# Nanobody mutations against an Echinicola glyoxalase-family protein

The target is a glyoxalase/fosfomycin resistance/dioxygenase domain-containing protein from Echinicola.

Target sequence: MIKINPYLSFDGNCKEAMTYYQHCLGGKLSFMTMADGPMAEETPHEQLTQIMHAELRNGELVLMATDMQGPDGHRPGNDMGIQLIFDDEAEIHQCFDRLAEGGEIFEPVRKQFWGDIFGVLRDKFGKKWQVLLPSNQK

Starting nanobody, numbered sequentially: EVQLVESGGGLVQAGGSLRLSCAASGSIADSIQLGWYRQAPGKQRVVVASIFLLGWTFYSNSVKGRFTISRDNAKNTVYLQMNSLKPEDTAVYYCWLVPRDLNFYWGQGTQVTVSS

Backbone model:
Amino acid sequence: MIKINPYLSFDGNCKEAMTYYQHCLGGKLSFMTMADGPMAEETPHEQLTQIMHAELRNGELVLMATDMQGPDGHRPGNDMGIQLIFDDEAEIHQCFDRLAEGGEIFEPVRKQFWGDIFGVLRDKFGKKWQVLLPSNQK
Amino acid sequence: EVQLVESGGGLVQAGGSLRLSCAASGSIADSIQLGWYRQAPGKQRVVVASIFLLGWTFYSNSVKGRFTISRDNAKNTVYLQMNSLKPEDTAVYYCWLVPRDLNFYWGQGTQVTVSS
């Protein structure tokens, strides 16, 4: 069985972003800073608070993140997005509103003619999200 | 809990090569960091090489271009290929592992001695 877990990169604000996502999505957040890990003594003081790894888990939802950067540094793009699929109408509206705070709404969350509810946003950390509640027609 | 056992150390002449292995008692496939450090007698330990979850590697300047860290997830093993060895590389080499539970583990070490 193949699974997909999003793995987000940040430029020093991973802890802030993941704490916010915990507020938006619920679940259990865990992380390790460079100060907590095995390379602490090799890490410059200004980098000790950087997040080596963070993980938010809520049931089947797994969101991973880091402040670690490759040789090219942090290079935000515009060609990726994350779709959240809901089964509850109140939850999709509440989650969308929380994620959109301080960000940009591309498509307001609303019910379509066929009954699907969806919206599209970029959050205040620059990450793109789509929310979807599929129509329950049988 | 993960246990780590290093092997492959020994005595080698300067300019020679060794390959260190670090066998883990459990899966390493989704470890967030893997690495090697070394400690010479009377000196502080020094991180030699590491692999981060996104695949990025770190090498200390003293070994860059000579050492290569790698992994074999099917065998739950981390490797350190050491080429062009120098007497300054003489140390006890330890591997470490940081799994997804965010604890970290290290092995007991393997001695590498490089003679001139």

All structures and binding effects are computed rather than measured, and may be mistaken.

## I32V + L53M

The modelled interaction gets stronger with I32V + L53M. In CDR1, the shorter valine keeps target H53 but loses target M52. In CDR2, the flexible methionine keeps the leucine's contact with target Y7 and also reaches M64, another strand residue. That reach may help, although the two effects cannot be separated. This design becomes the template, the basis for further mutations.

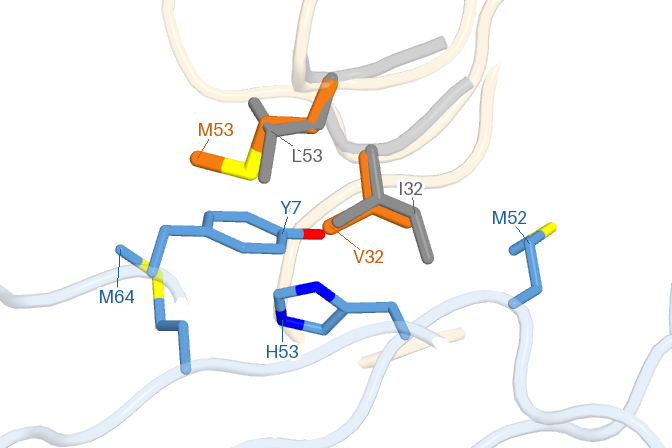
I32V + L53M with old side chains in gray, new ones in orange, and target Y7, M52, H53 and M64 in blue. Throughout, dashed lines are the polar contacts of just the one model drawn; a bond that most other predictions lack is treated as absent in the text.

## F52W + L54D

F52W + L54D, both in CDR2, makes the modelled interaction much weaker, and no reliable binding pose emerges. In the template, F52 lies among target M34, M39, M52 and M68, while L54 touches target Y7. Tryptophan may crowd the methionines, and aspartate puts a charge where a nonpolar contact was.

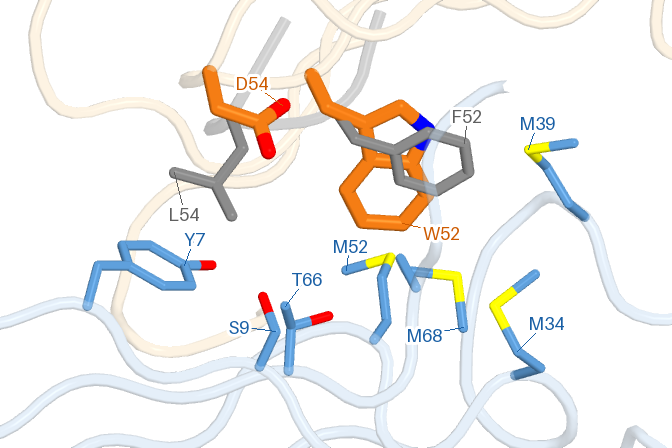
F52W + L54D laid onto the template's pose, near target Y7, M34, M39, M52 and M68.

## F52M + L54F

With F52M + L54F, the modelled interaction is far weaker than the template's. Both side chains remain hydrophobic, yet the binder cannot be placed with confidence. One possibility is that the target's methionines need a flat, rigid ring to settle against.

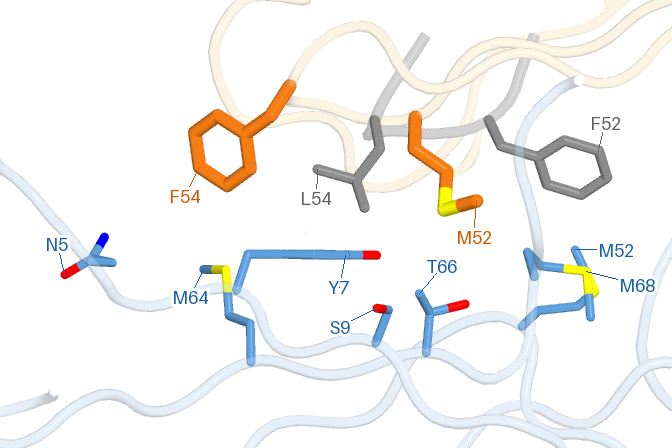
F52M + L54F with target Y7, M52, M64 and M68.

## F52S + L54V

F52S + L54V sharply weakens the modelled interaction and leaves the pose uncertain. Small, polar serine would probably leave a gap among the target's methionines, while valine has less reach toward target Y7.

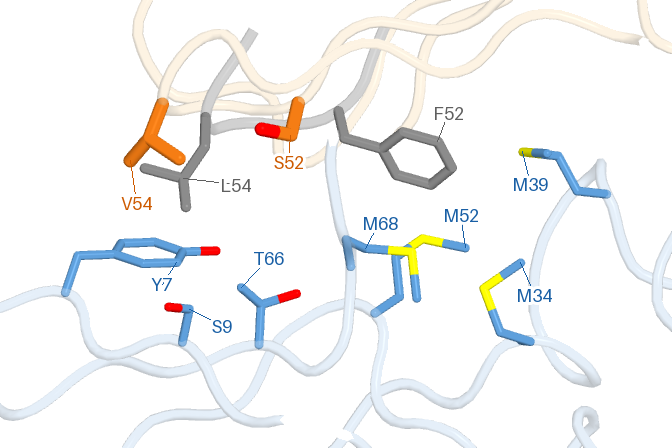
F52S + L54V beside target Y7, M34, M39, M52 and M68.

## F52L + L54V

The modelled interaction is also much weaker for F52L + L54V, again without a dependable pose. Leucine in place of serine brings no rescue, suggesting that binder position 52 needs phenylalanine's shape. However, every F52 replacement comes with a change at 54, which could share the blame.

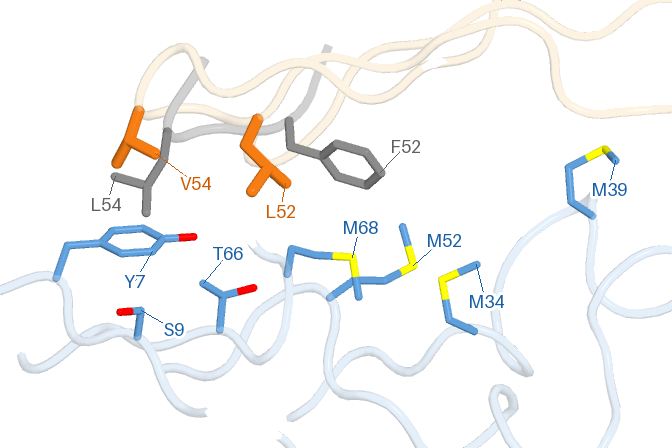
F52L + L54V near target Y7, M34, M39, M52 and M68.

## F104I

F104I, in CDR3, strengthens the modelled interaction and joins the template. Isoleucine touches the same target residues as phenylalanine: M32 on a strand, and G37 and P38 in a loop. Binder L102 gains contact with target H53, while binder R45 loses a hydrogen bond to the target's P38 backbone. A smaller side chain may let CDR3 settle more comfortably.

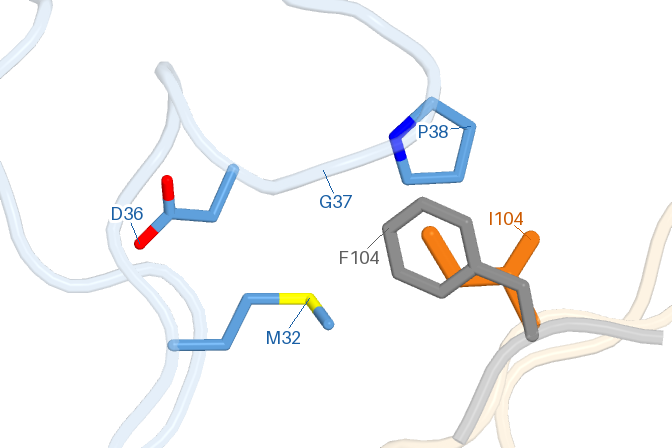
F104I with target M32, G37 and P38.

## F58I + R100L

F58I + R100L gives a weaker modelled interaction. In CDR2, isoleucine preserves the contact with target M39. In CDR3, R100 forms a salt bridge with target E55, despite the nearby positive charge of target R57. Leucine trades that bridge for a nonpolar contact with target M64, the likelier source of the loss.

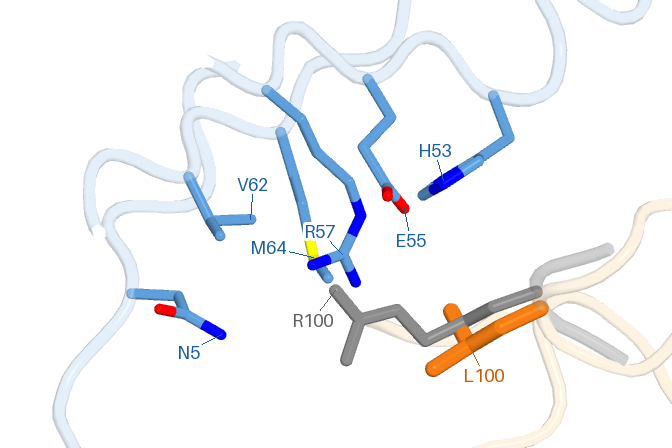
R100L with target E55, R57 and M64.

## I104P

I104P leaves the modelled interaction essentially unchanged, and the template keeps isoleucine. Proline only grazes target M32 and gives up G37 and P38. These contacts may contribute little, or proline's rigidity may compensate for their loss.

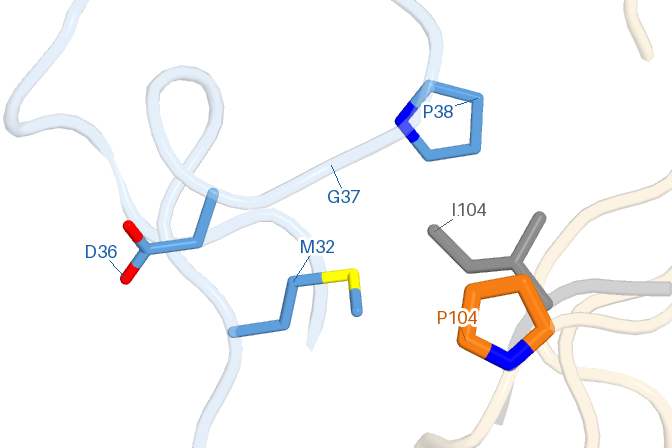
I104P beside target M32, G37 and P38.

## L54F + W56T

The modelled interaction weakens with L54F + W56T. F54 keeps target Y7 and adds T66, though binder M53 loses target M64. In CDR2, W56 had covered the target's M68, Q69 and G70 loop, whereas threonine offers only a hydrogen bond to the Q69 backbone. That bond may be a poor substitute for a broad ring.

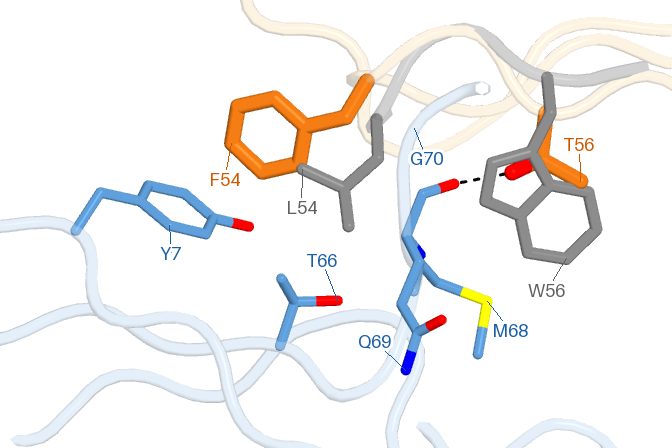
L54F + W56T with the old binder laid onto the new pose, showing target Y7, T66, M68, Q69 and G70.

## L102A + I104L

Together, L102A + I104L in CDR3 weaken the modelled interaction. L102 had rested against target F31, M32 and H53, but alanine merely brushes M32. L104 retains only target P38, and binder M53 loses target M64. Reduced coverage of the target's strands plausibly outweighs new contacts with its P38 and M34, made by binder Q33 and F52 respectively.

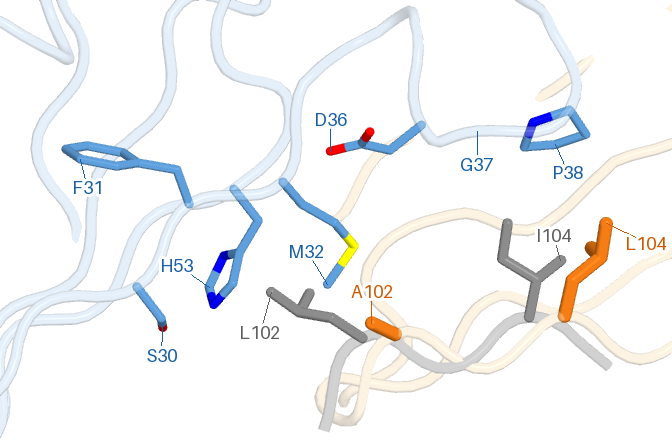
L102A + I104L with target F31, M32, P38 and H53.

## Q33I + W56S

Q33I + W56S yields a far weaker modelled interaction and no trustworthy pose. In the template, Q33 of CDR1 touches target M39 and M52. Branched isoleucine may fit poorly there, and serine cannot cover the target's M68 to G70 loop as tryptophan does. Either could be responsible.

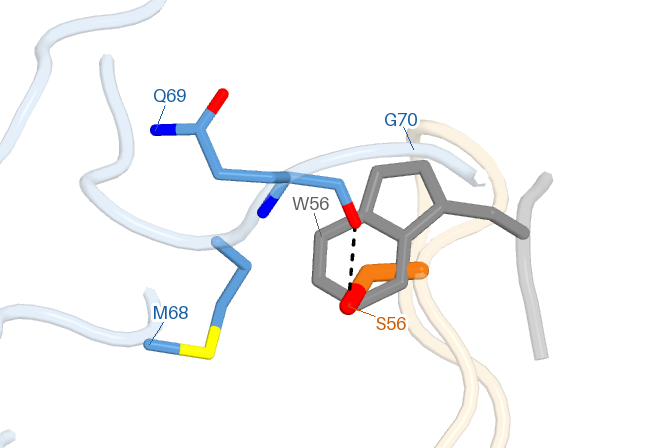
W56S near target M68, Q69 and G70.

## Q33N + I104L

The modelled interaction holds about level with Q33N + I104L, and the template stays. The shorter asparagine keeps target M52 but loses M39, which binder S50 now touches. L104 again contacts only target P38. Its tolerance here suggests that L102A was the costlier half of L102A + I104L.

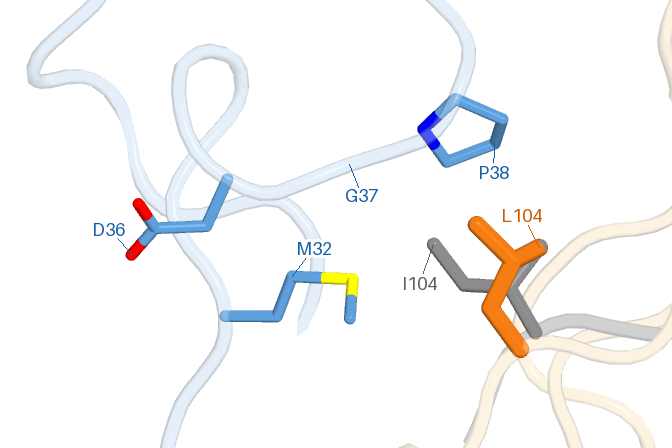
I104L with target M32, G37 and P38.

## L54F + N103K

L54F + N103K produces a stronger modelled interaction, and both mutations enter the template. F54 meets target Y7 as leucine did, possibly benefiting from ring-to-ring contact. Neither asparagine nor lysine at CDR3 position 103 steadily touches the target. Binder M53 moves from target M64 to M68, and binder F52 loses target M52.

These contacts do not clearly explain the gain or assign it to either mutation. L54F is evidently tolerable, which points to F52M and W56T as the problems in its earlier pairings.

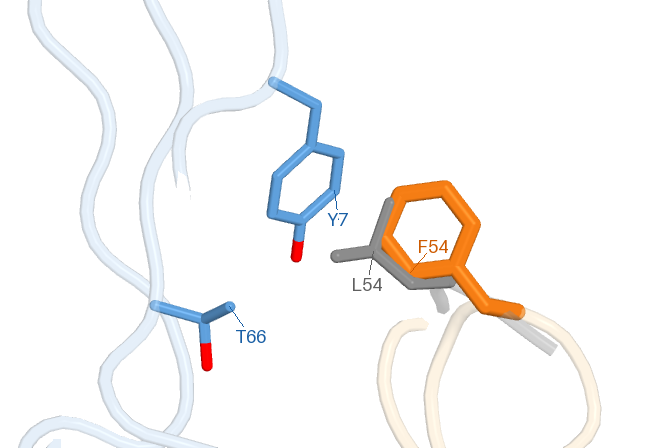
L54F beside target Y7 and T66.

## W56L + L102W

With W56L + L102W, the modelled interaction becomes much weaker. L56 keeps target M68 and forms a backbone-to-backbone hydrogen bond with Q69, but loses the ring's coverage of Q69, G70 and P71. W102 touches target S30, F31, M32 and H53, just as leucine did. Binder Q33 and F52 both lose target M39, so lost loop coverage and added bulk may each disturb the fit.

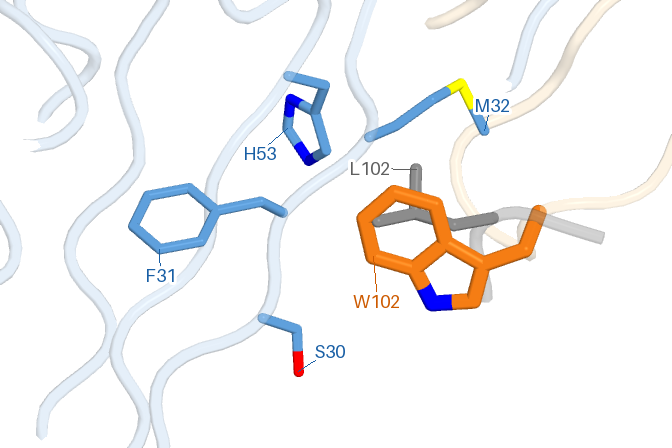
L102W with target S30, F31, M32 and H53.

## R100L + L102I

R100L + L102I greatly weakens the modelled interaction. I102 keeps all of leucine's target partners, while L100 only skims target Y7, H53 and E55. Binder M53 also loses target M68. The missing salt bridge is the clearest suspect, though isoleucine's different branching may add to the cost.

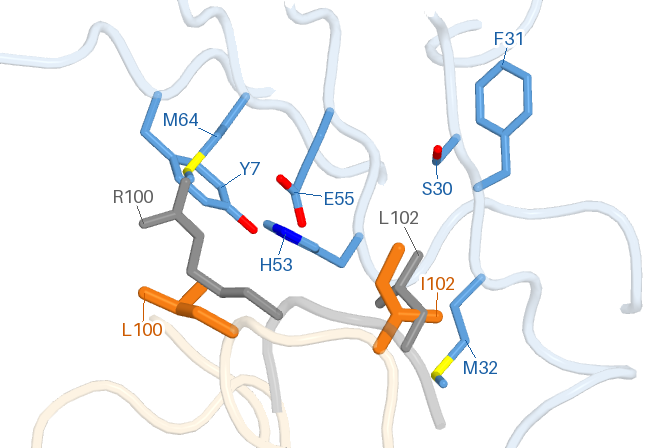
R100L + L102I near target Y7, S30, F31, M32, H53 and E55.

## R100S

R100S alone makes the modelled interaction far weaker. Short, neutral serine hardly reaches target E55, and a new contact between binder Q33 and target P38 does not compensate. This isolates R100 as important, most likely through its salt bridge.

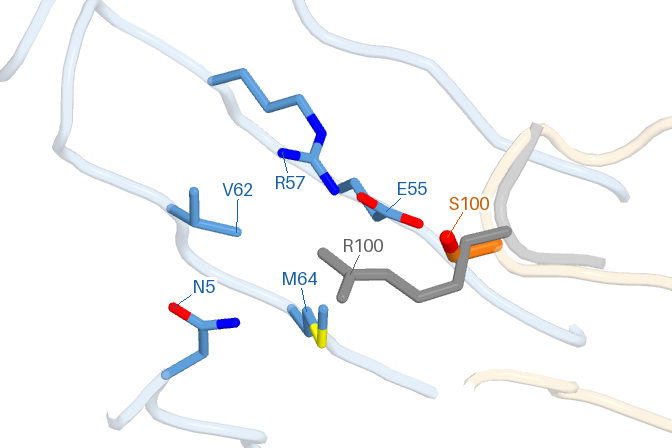
R100S with target E55 and R57.

## Q33V + R100K

The modelled interaction is much weaker for Q33V + R100K, with no convincing pose. Lysine keeps the positive charge but lacks arginine's reach and forked hydrogen-bonding tip, which target E55 may require. Valine at binder position 33 could also be responsible, since it is branched like the isoleucine tried there.

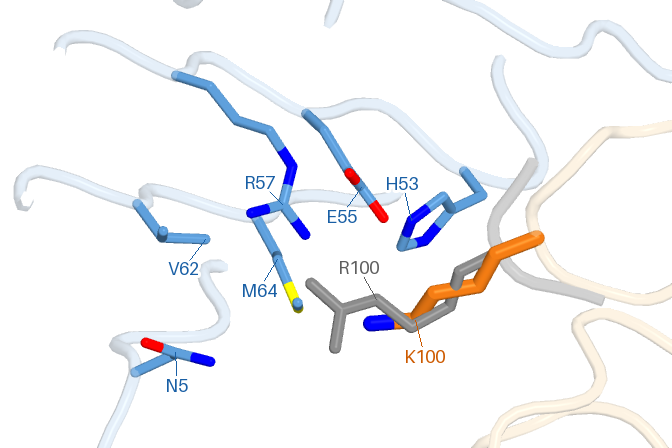
R100K near target H53, E55 and R57.

## R100P

R100P leaves the modelled interaction far weaker than the template's. Proline makes only glancing contact with target E55, and binder M53 loses target M68. Proline may constrain CDR3, but the similar result with serine suggests that losing arginine is explanation enough.

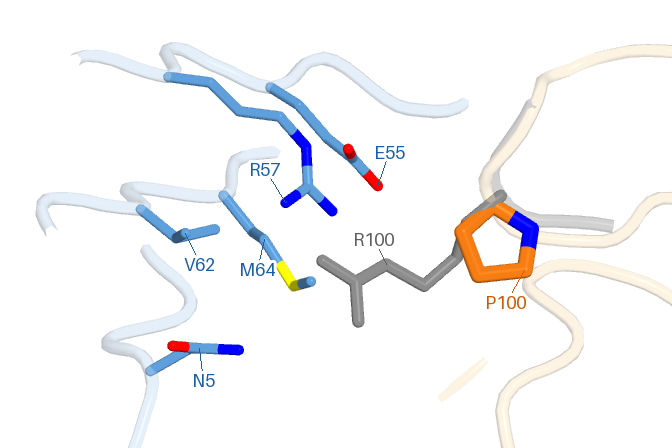
R100P with target E55 and R57.

## Final design and target preferences

The best design carries I32V + L53M + L54F + N103K + F104I. Its modelled interaction is much stronger than the starting nanobody's, and its interface is predicted with confidence.

Final sequence: EVQLVESGGGLVQAGGSLRLSCAASGSIADSVQLGWYRQAPGKQRVVVASIFMFGWTFYSNSVKGRFTISRDNAKNTVYLQMNSLKPEDTAVYYCWLVPRDLKIYWGQGTQVTVSS

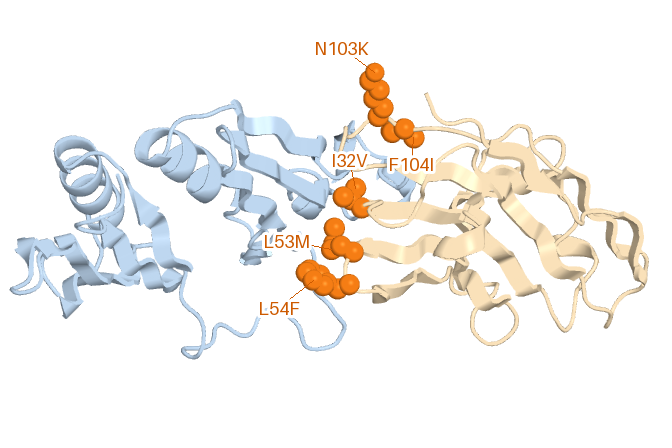
The final complex, with the target in pale blue, the binder in pale orange and side chains differing from the start as orange spheres.

The predictions favor broad hydrophobic coverage of this methionine-rich surface, together with an arginine at binder position 100 to pair with target E55. R100 has the most direct support, since replacing it alone is very costly. Paired mutations also argue for keeping F52 against target M39 and M68, W56 across the target's M68 to P71 loop, and a medium-sized leucine at 102 against target S30 to M32 and H53.

Near target Y7, the predictions favor hydrophobic M53 and F54, each adopted alongside another mutation. Binder position 104 does better with isoleucine than phenylalanine and tolerates proline and apparently leucine. Position 33 accepts an amide side chain, glutamine or asparagine. Binder V47, W96, V98 and W106 also contact the target's P38 and M39 loop, but remain untested.

The changes to avoid, on these predictions, are replacing R100 or F52, shrinking W56 and, less certainly, markedly resizing L102 or putting a branched hydrophobic residue at 33.